# Reading a nanobody's interface with a mycobacterial YbaB/EbfC protein

The starting design is a 117-residue nanobody that sits against a largely helical surface of a YbaB/EbfC DNA-binding family protein from Mycobacterium. Nothing here is measured: both structures and outcomes are computed predictions.

Target: MTDDDSADLVGLANLLDRVAGEARSEGGLVEVKVDSRGRVTDVWLDDRVSRVPADQLAEAIAEVCGAAFNDRLDRLAEVISDYDRTHGLANGVLDHLHAAVDRLR

Starting design: EVQLVESGGGLVQPGRSLTLSCAASGFTSDVPYMGWYRQAPGKQRELVAAIIGGLPHYADSVKGRFTISRDNAKNSIYLQMNSLRPEDTALYYCAAEPSGNEEYEYWGQGTQVTVSS

Here is the predicted structure of the unmutated complex.
């Protein structure tokens, strides 16, 4: 691999390391944020959740966590595609990285 | 002071497996790029596998046989090498580039992998 190819991967790595995700439940009662490692960093609950049965609230939170995780994966794929468009990744690298993101789904 | 220390190399028969480890210390910031490179006698150093912002990437010659992984708690990366072939014989280097340090690359001293009957 040439120095140019390695520099492109390092540049991409720096951008990917900043990508986070977020999602909200239908109705906006639950919001979850995940960091660049996919770990949940923030859970926000609207005061109206006090009217929701606990089991339904728990299910909604779990669902929104999954959605936030997938939102991060979607953003990773977008950053990879945008980087390829502006910098030109070596042959096959774009597809390999997209496949790597898909395997995390 | 930043240090990268490789271990796990050795002499093995074709078809066998080895796991390489790279212990990283002294980094004070995030390290979004870490990878394994190798150099065989008379050949240019080549990328084998890297973790690129959390995503694994492999050279075509090793895809399906090698697996890179990272343990952030131990600040280490690993290379699981299965179905080793004589052409995998090389000195294997760990490399890392921390965020915020433009063009600073850190390299280990290398660990030898020899695959022969």
């Amino acid at each position: 691999m040439t120095d140019d190819d390695s520099a492109d991967l390092v540049g991409l790595a720096n951008l990917l390391d900043r990508v986070a995700g977020e999602a909200r439940s239908e109705g906006g009662l639950v919001e979850v944020k995940v960091d660049s490692r996919g770990r949940v960093t923030d859970v926000w609950l609207d005061d109206r959740v006090s009217r929701v049965p606990a089991d339904q609230l728990a299910e909604a939170i779990a669902e929104v966590c999954g959605a936030a995780f997938n939102d991060r994966l979607d953003r990773l794929a977008e950053v990879i595609s945008d980087y390829d468009r502006t910098h030109g990744l070596a042959n096959g690298v774009l597809d390999h990285l997209h496949a790597a993101v898909d395997r995390l789904r | 002071e930043v240090q990268l220390v490789e271990s796990g190399g050795g002499l093995v028969q074709p078809g066998r497996s080895l796991t390489l480890s790279c212990a990283a210390s002294g980094f004070t910031s995030d390290v979004p790029y870490m990878g394994w490179y190798r150099q065989a006698p008379g050949k240019q150093r080549e990328l084998v596998a890297a973790i690129i912002g959390g995503l694994p990437h492999y050279a075509d010659s090793v895809k399906g046989r090698f697996t890179i992984s990272r343990d952030n708690a131990k600040n280490s990366i690993y290379l699981q090498m299965n179905s080793l072939r004589p052409e995998d014989t090389a000195l294997y280097y760990c490399a890392a580039e921390p965020s915020g340090n433009e063009e600073y690359e850190y390299w280990g001293q290398g660990t030898q992998v020899t695959v022969s009957s």

Numbering is sequential along each chain and follows no antibody scheme. The binder's CDR1 loop rests on the target's N-terminal helix, which CDR3 also touches. CDR2 spans that helix and the target's C-terminal stretch around V93 and V101, while the framework meets target M1, S6 and R37. Each round makes one substitution in the working design, the best so far.

## Round 1: Y to W at position 33

Binder Y33, in CDR1, rests against target L9, V10 and A13. What verdict would you give tryptophan?

Result: Strongly unfavourable; predicted binding falls. No reliable pose emerges, perhaps because the double ring crowds the helix.

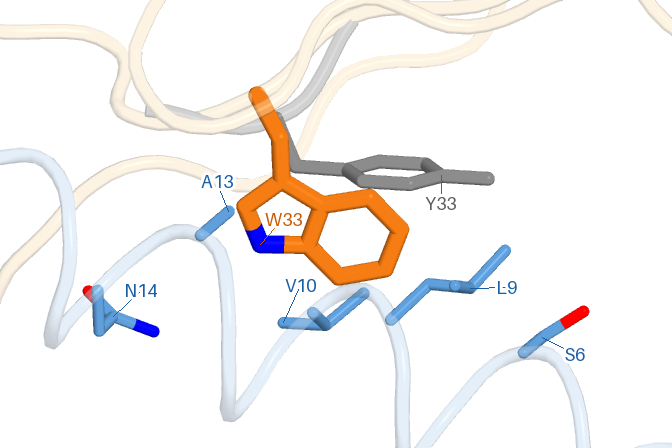
Y to W at position 33 on the earlier pose, with the old side chain gray, the new one orange and target residues, including L9, V10 and A13, blue. Throughout, dashed lines are the polar contacts of just the one model drawn; some don't hold up in repeat predictions, and the text doesn't count them.

## Round 2: L to F at position 55

Binder L55, in CDR2, contacts target V101. Might phenylalanine be expected to bind more poorly?

Result: Yes, much poorer binding is expected. The binder's placement becomes uncertain. Both residues are hydrophobic, so size or shape probably matters.

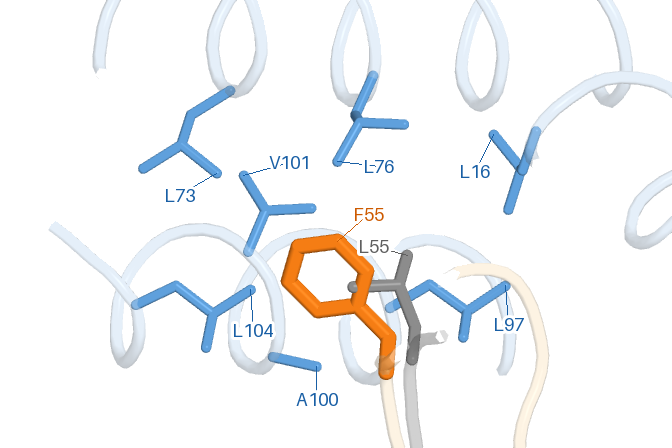
L to F at position 55, overlaid on the earlier pose near target L97, A100 and V101.

## Round 3: S to A at position 99

Binder S99, in CDR3, only grazes target N14. Does binding get worse or better with alanine?

Result: Much worse, the prediction suggests. No dependable pose remains. Alanine removes just a hydroxyl, and such slight contact does not explain the loss.

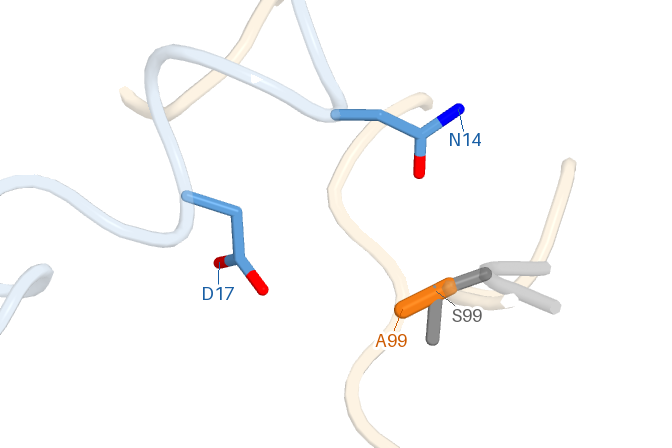
S to A at position 99, beside target N14 and D17.

## Round 4: L to E at position 55

Binder L55 offers target V101 a nonpolar surface. If your budget covers only improvements, does glutamate qualify?

Result: It doesn't; computed binding drops sharply. The complex is poorly defined, plausibly because burying a charge among hydrophobic side chains is costly.

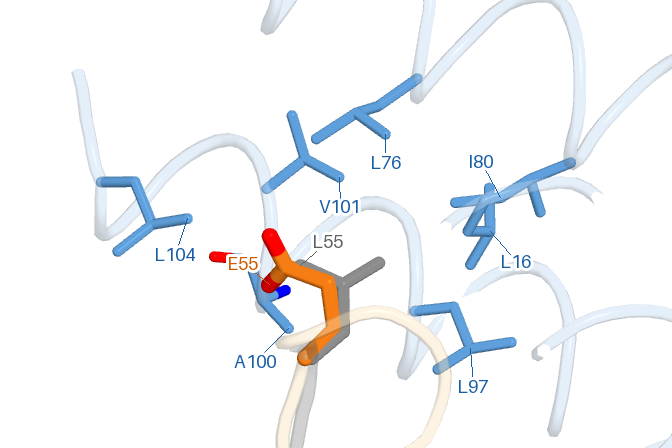
L to E at position 55, overlaid on the earlier pose near target L97, V101 and L104.

## Round 5: I to R at position 52

Binder I52, in CDR2, nestles against target L9, L12 and A13. With arginine, is binding tighter, looser or the same?

Result: Far looser, as modelled. The binder has no convincing placement. A long, charged side chain probably suits this nonpolar patch badly.

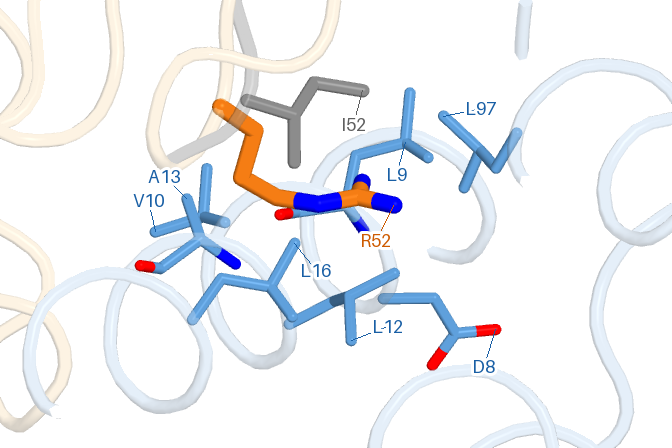
I to R at position 52, overlaid on the earlier pose near target L9, L12 and A13.

## Round 6: P to E at position 56

Binder P56, in CDR2, brushes target L97 and A100. How would you judge glutamate here?

Result: Unfavourable; predicted binding goes far down. The pose is unreliable. Proline restricts the backbone, so it may matter by shaping the loop.

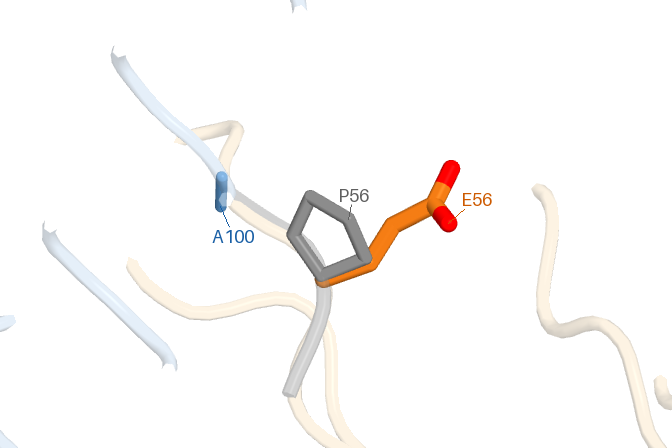
P to E at position 56, beside target A100.

## Round 7: G to I at position 53

Binder G53, in CDR2, lightly touches target A13 and L16. Would you expect poorer binding with isoleucine?

Result: Yes, far poorer binding is predicted. No clear arrangement emerges. Glycine may permit a close approach or a turn that a branched side chain prevents.

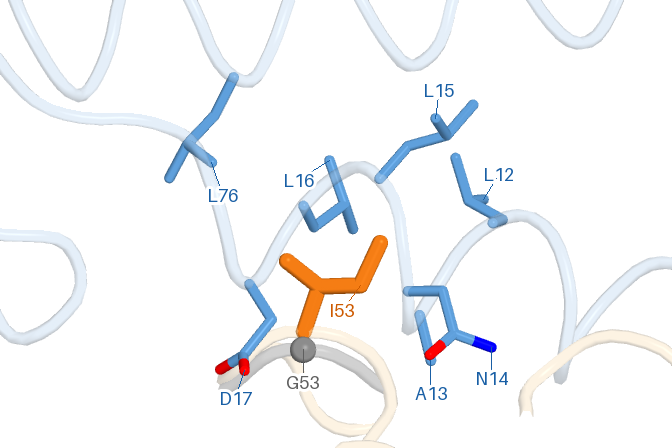
G to I at position 53, overlaid on the earlier pose near target A13 and L16.

## Round 8: L to I at position 55

Isoleucine has the same atoms as binder L55, which meets target V101. Can you tell whether binding gets worse or better?

Result: Much worse, in the prediction. The pose is again uncertain. Moving the branch nearer the backbone fares like adding a ring or a charge, suggesting that leucine's particular shape matters.

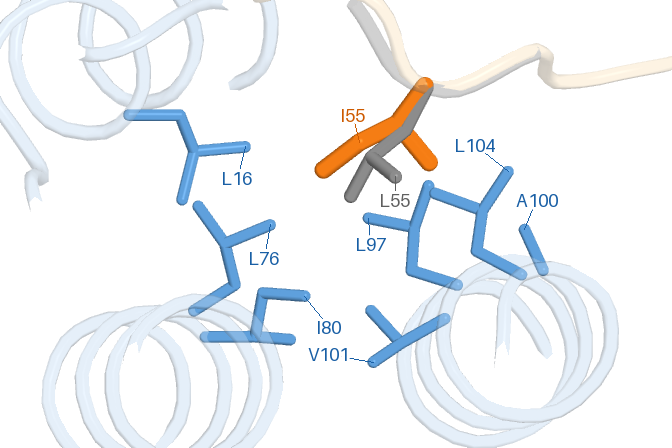
L to I at position 55, overlaid on the earlier pose near target A100 and V101.

## Round 9: H to Y at position 57

Binder H57, in CDR2, leans on target V93. You can afford only variants that improve binding; does tyrosine qualify?

Result: It qualifies; predicted binding goes up, and Y57 joins the working design. It contacts target L9, V93, H96 and L97. Binder Y58 and K63 now meet target H96, with Y58 also making a backbone hydrogen bond to it, while binder I52 loses target L12. The larger ring probably fills the space between the helices better.

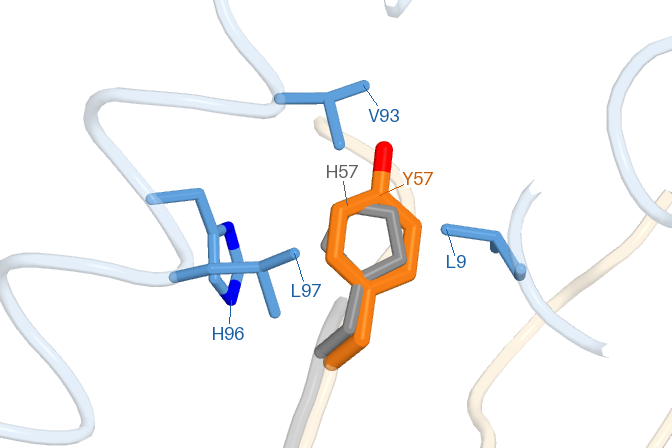
H to Y at position 57, among target L9, V93, H96 and L97.

## Round 10: Y to V at position 57

Binder Y57 now spans target L9, V93, H96 and L97. What is your call on valine: tighter, looser or the same?

Result: Much looser, by prediction. No trustworthy pose appears. Valine is probably too short to bridge these residues.

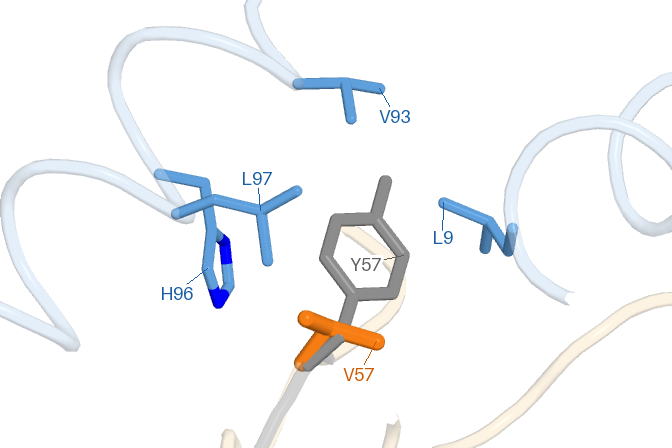
Y to V at position 57, overlaid on the earlier pose near target V93, H96 and L97.

## Round 11: P to L at position 32

Binder P32, in CDR1, lies against target A13, N14 and D17. What verdict does leucine deserve?

Result: Unfavourable; modelled binding falls steeply. The placement is doubtful. Proline's compact ring may both fit the helix and brace CDR1.

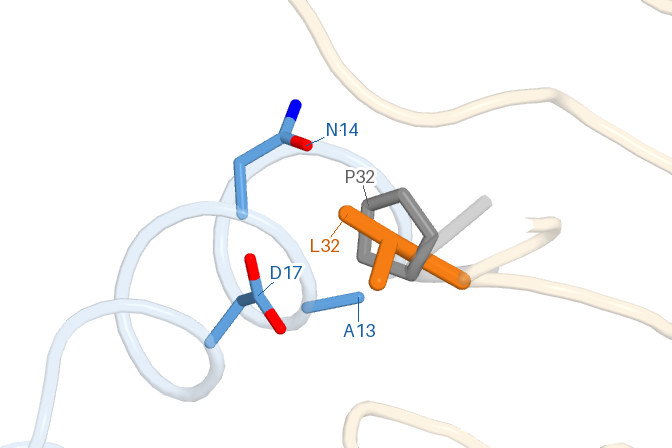
P to L at position 32, beside target A13, N14 and D17.

## Round 12: Y to E at position 57

Binder Y57 touches target H96 and the nonpolar L9, V93 and L97. Might glutamate bind more poorly?

Result: Yes, much weaker binding is expected. No settled pose is found. A carboxylate seems a poor replacement for a ring in these mostly hydrophobic surroundings.

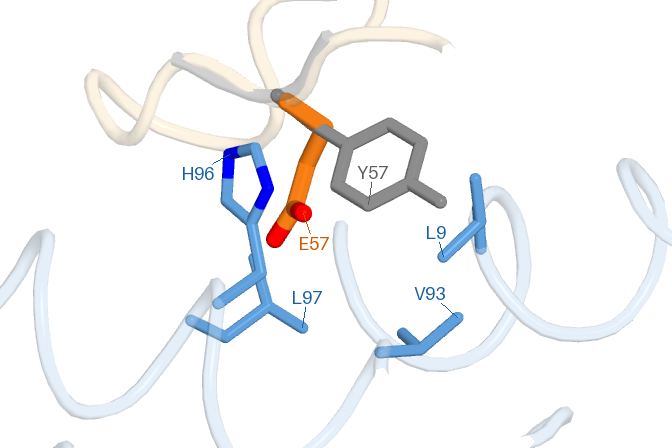
Y to E at position 57, overlaid on the earlier pose near target L9, V93 and H96.

## Round 13: Y to L at position 57

Leucine replaces the binder's aromatic contact with target L9, V93, H96 and L97. Does binding get worse or better?

Result: Worse, the prediction indicates, so Y57 stays. Leucine keeps target L9, V93 and H96 but misses L97, and binder Y58 loses its hydrogen bond to target H96. Binder I52 gains target L12 and binder L55 gains target L97, apparently without making up the difference.

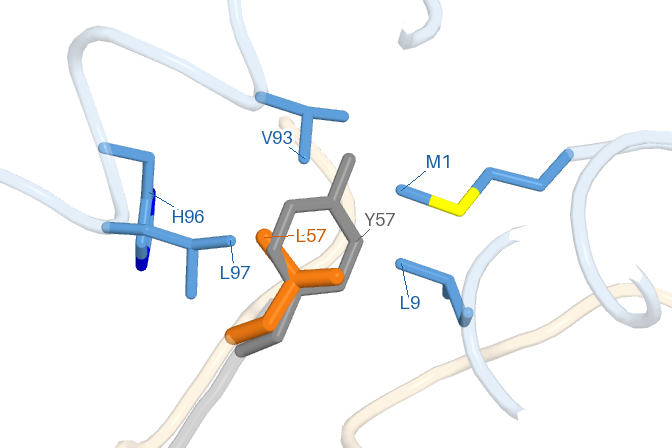
Y to L at position 57, among target L9, V93, H96 and L97.

## Round 14: S to Q at position 99

Binder S99 skims target N14. On a budget reserved for improvements, does glutamine qualify?

Result: It doesn't; predicted binding is about flat, and S99 stays. Glutamine reaches target N14, D17 and R18 only faintly, probably too little to help. Its advantage over alanine may reflect a preference for polarity.

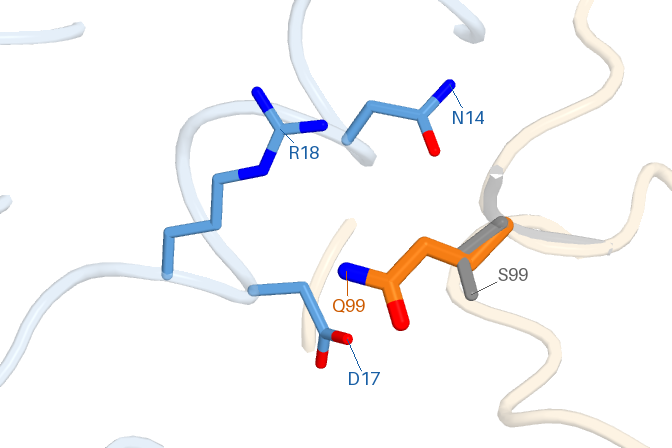
S to Q at position 99, near target N14, D17 and R18.

## Round 15: Y to L at position 104

Binder Y104, in CDR3, makes no consistent contact with the target. With leucine, is binding tighter, looser or the same?

Result: Far tighter, as predicted, and L104 joins Y57 in the working design. Leucine settles against target V10. Binder G100 and N101 gain backbone hydrogen bonds to target N14, and the backbones of binder L47 and target M1 form another, although binder Y58 no longer packs against target H96. The smaller side chain may let CDR3 lie closer to the helix.

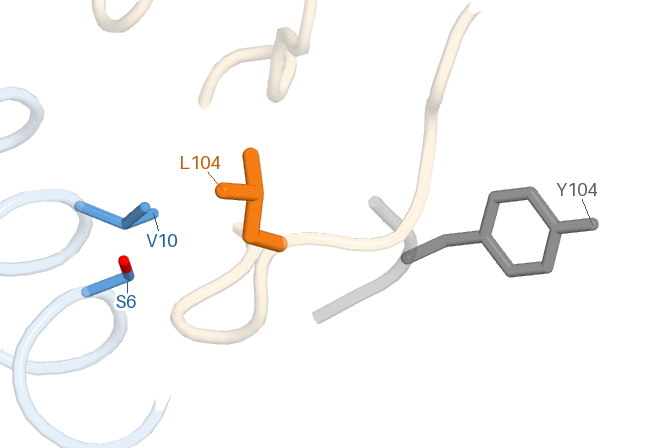
Y to L at position 104 near target S6 and V10, with the old binder laid onto the new pose.

## Round 16: Y to T at position 57

In this working design, binder Y57 contacts target M1, V93, H96 and L97. What verdict would you give threonine?

Result: Strongly unfavourable; computed binding goes down. Threonine only grazes target V93, H96 and L97, and binder R45 loses a salt bridge to target D3. Binder D30 gains one to target R37, and binder L55 and P56 gain target L97 and A100 respectively. The missing ring probably outweighs these gains.

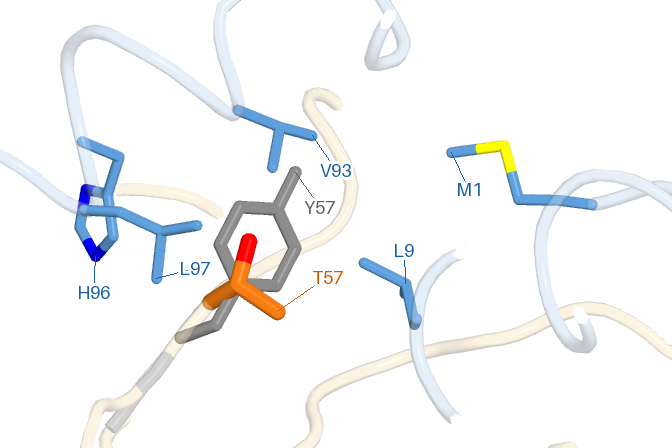
Y to T at position 57, among target M1, V93, H96 and L97.

## Round 17: I to T at position 52

Binder I52 presses against target L9, L12 and A13. Might threonine be expected to bind more poorly?

Result: Yes, far poorer binding is expected. The binder adopts a different pose, with T52 brushing target L29, R48, R51 and V52. As with arginine, losing a hydrophobic anchor is the likely cause.

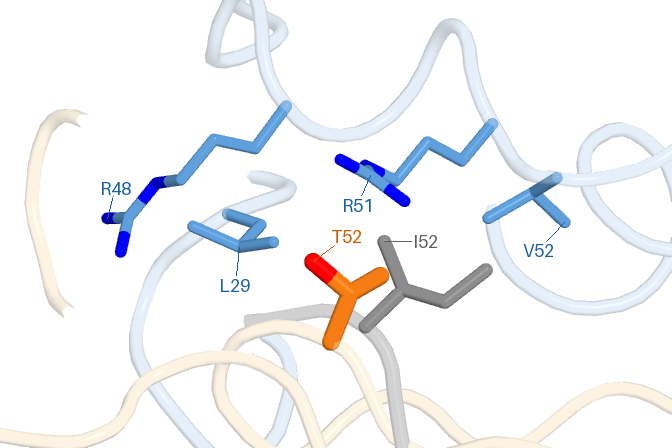
I to T at position 52 near target L29, R48, R51 and V52, with the old binder laid onto the new pose.

## What this target wants from a binder

The best design carries H to Y at position 57 and Y to L at position 104. It is predicted to bind far better than the start, with a confidently modelled interface.

Final design: EVQLVESGGGLVQPGRSLTLSCAASGFTSDVPYMGWYRQAPGKQRELVAAIIGGLPYYADSVKGRFTISRDNAKNSIYLQMNSLRPEDTALYYCAAEPSGNEELEYWGQGTQVTVSS

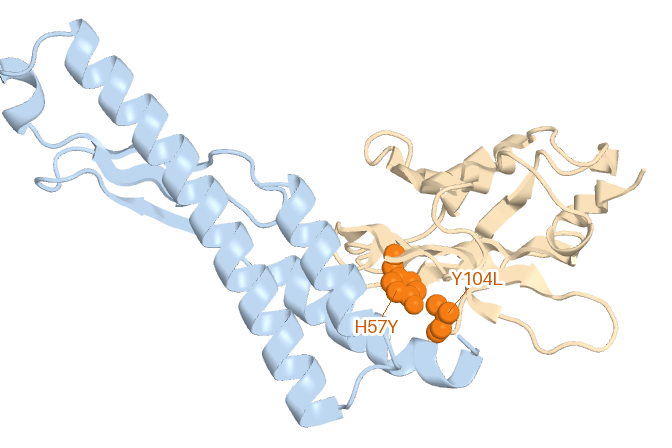
The final complex, with the target pale blue, the binder pale orange and the substituted side chains at positions 57 and 104 as orange spheres.

The predictions favor closely fitted hydrophobic contacts on both helical regions. Along the target's N-terminal helix, they favor the binder's compact P32, aromatic Y33, and aliphatic I52 and L104. Toward the target's C terminus, they favor leucine at binder position 55 and tyrosine at 57. Polar contacts surround this core, including binder R45 with target D3, binder Y37 with target S6, binder D60 with target H96, and the CDR3 backbone with target N14.

In the binder's loops, the predictions also favor keeping G53, P56 and a polar serine or glutamine at 99. They argue against the charges tried at 52, 55, 56 and 57, extra bulk at 32, 33 and 53, threonine at 52, and smaller, nonaromatic residues at 57. At position 55, even another hydrophobic shape is predicted to cost a great deal.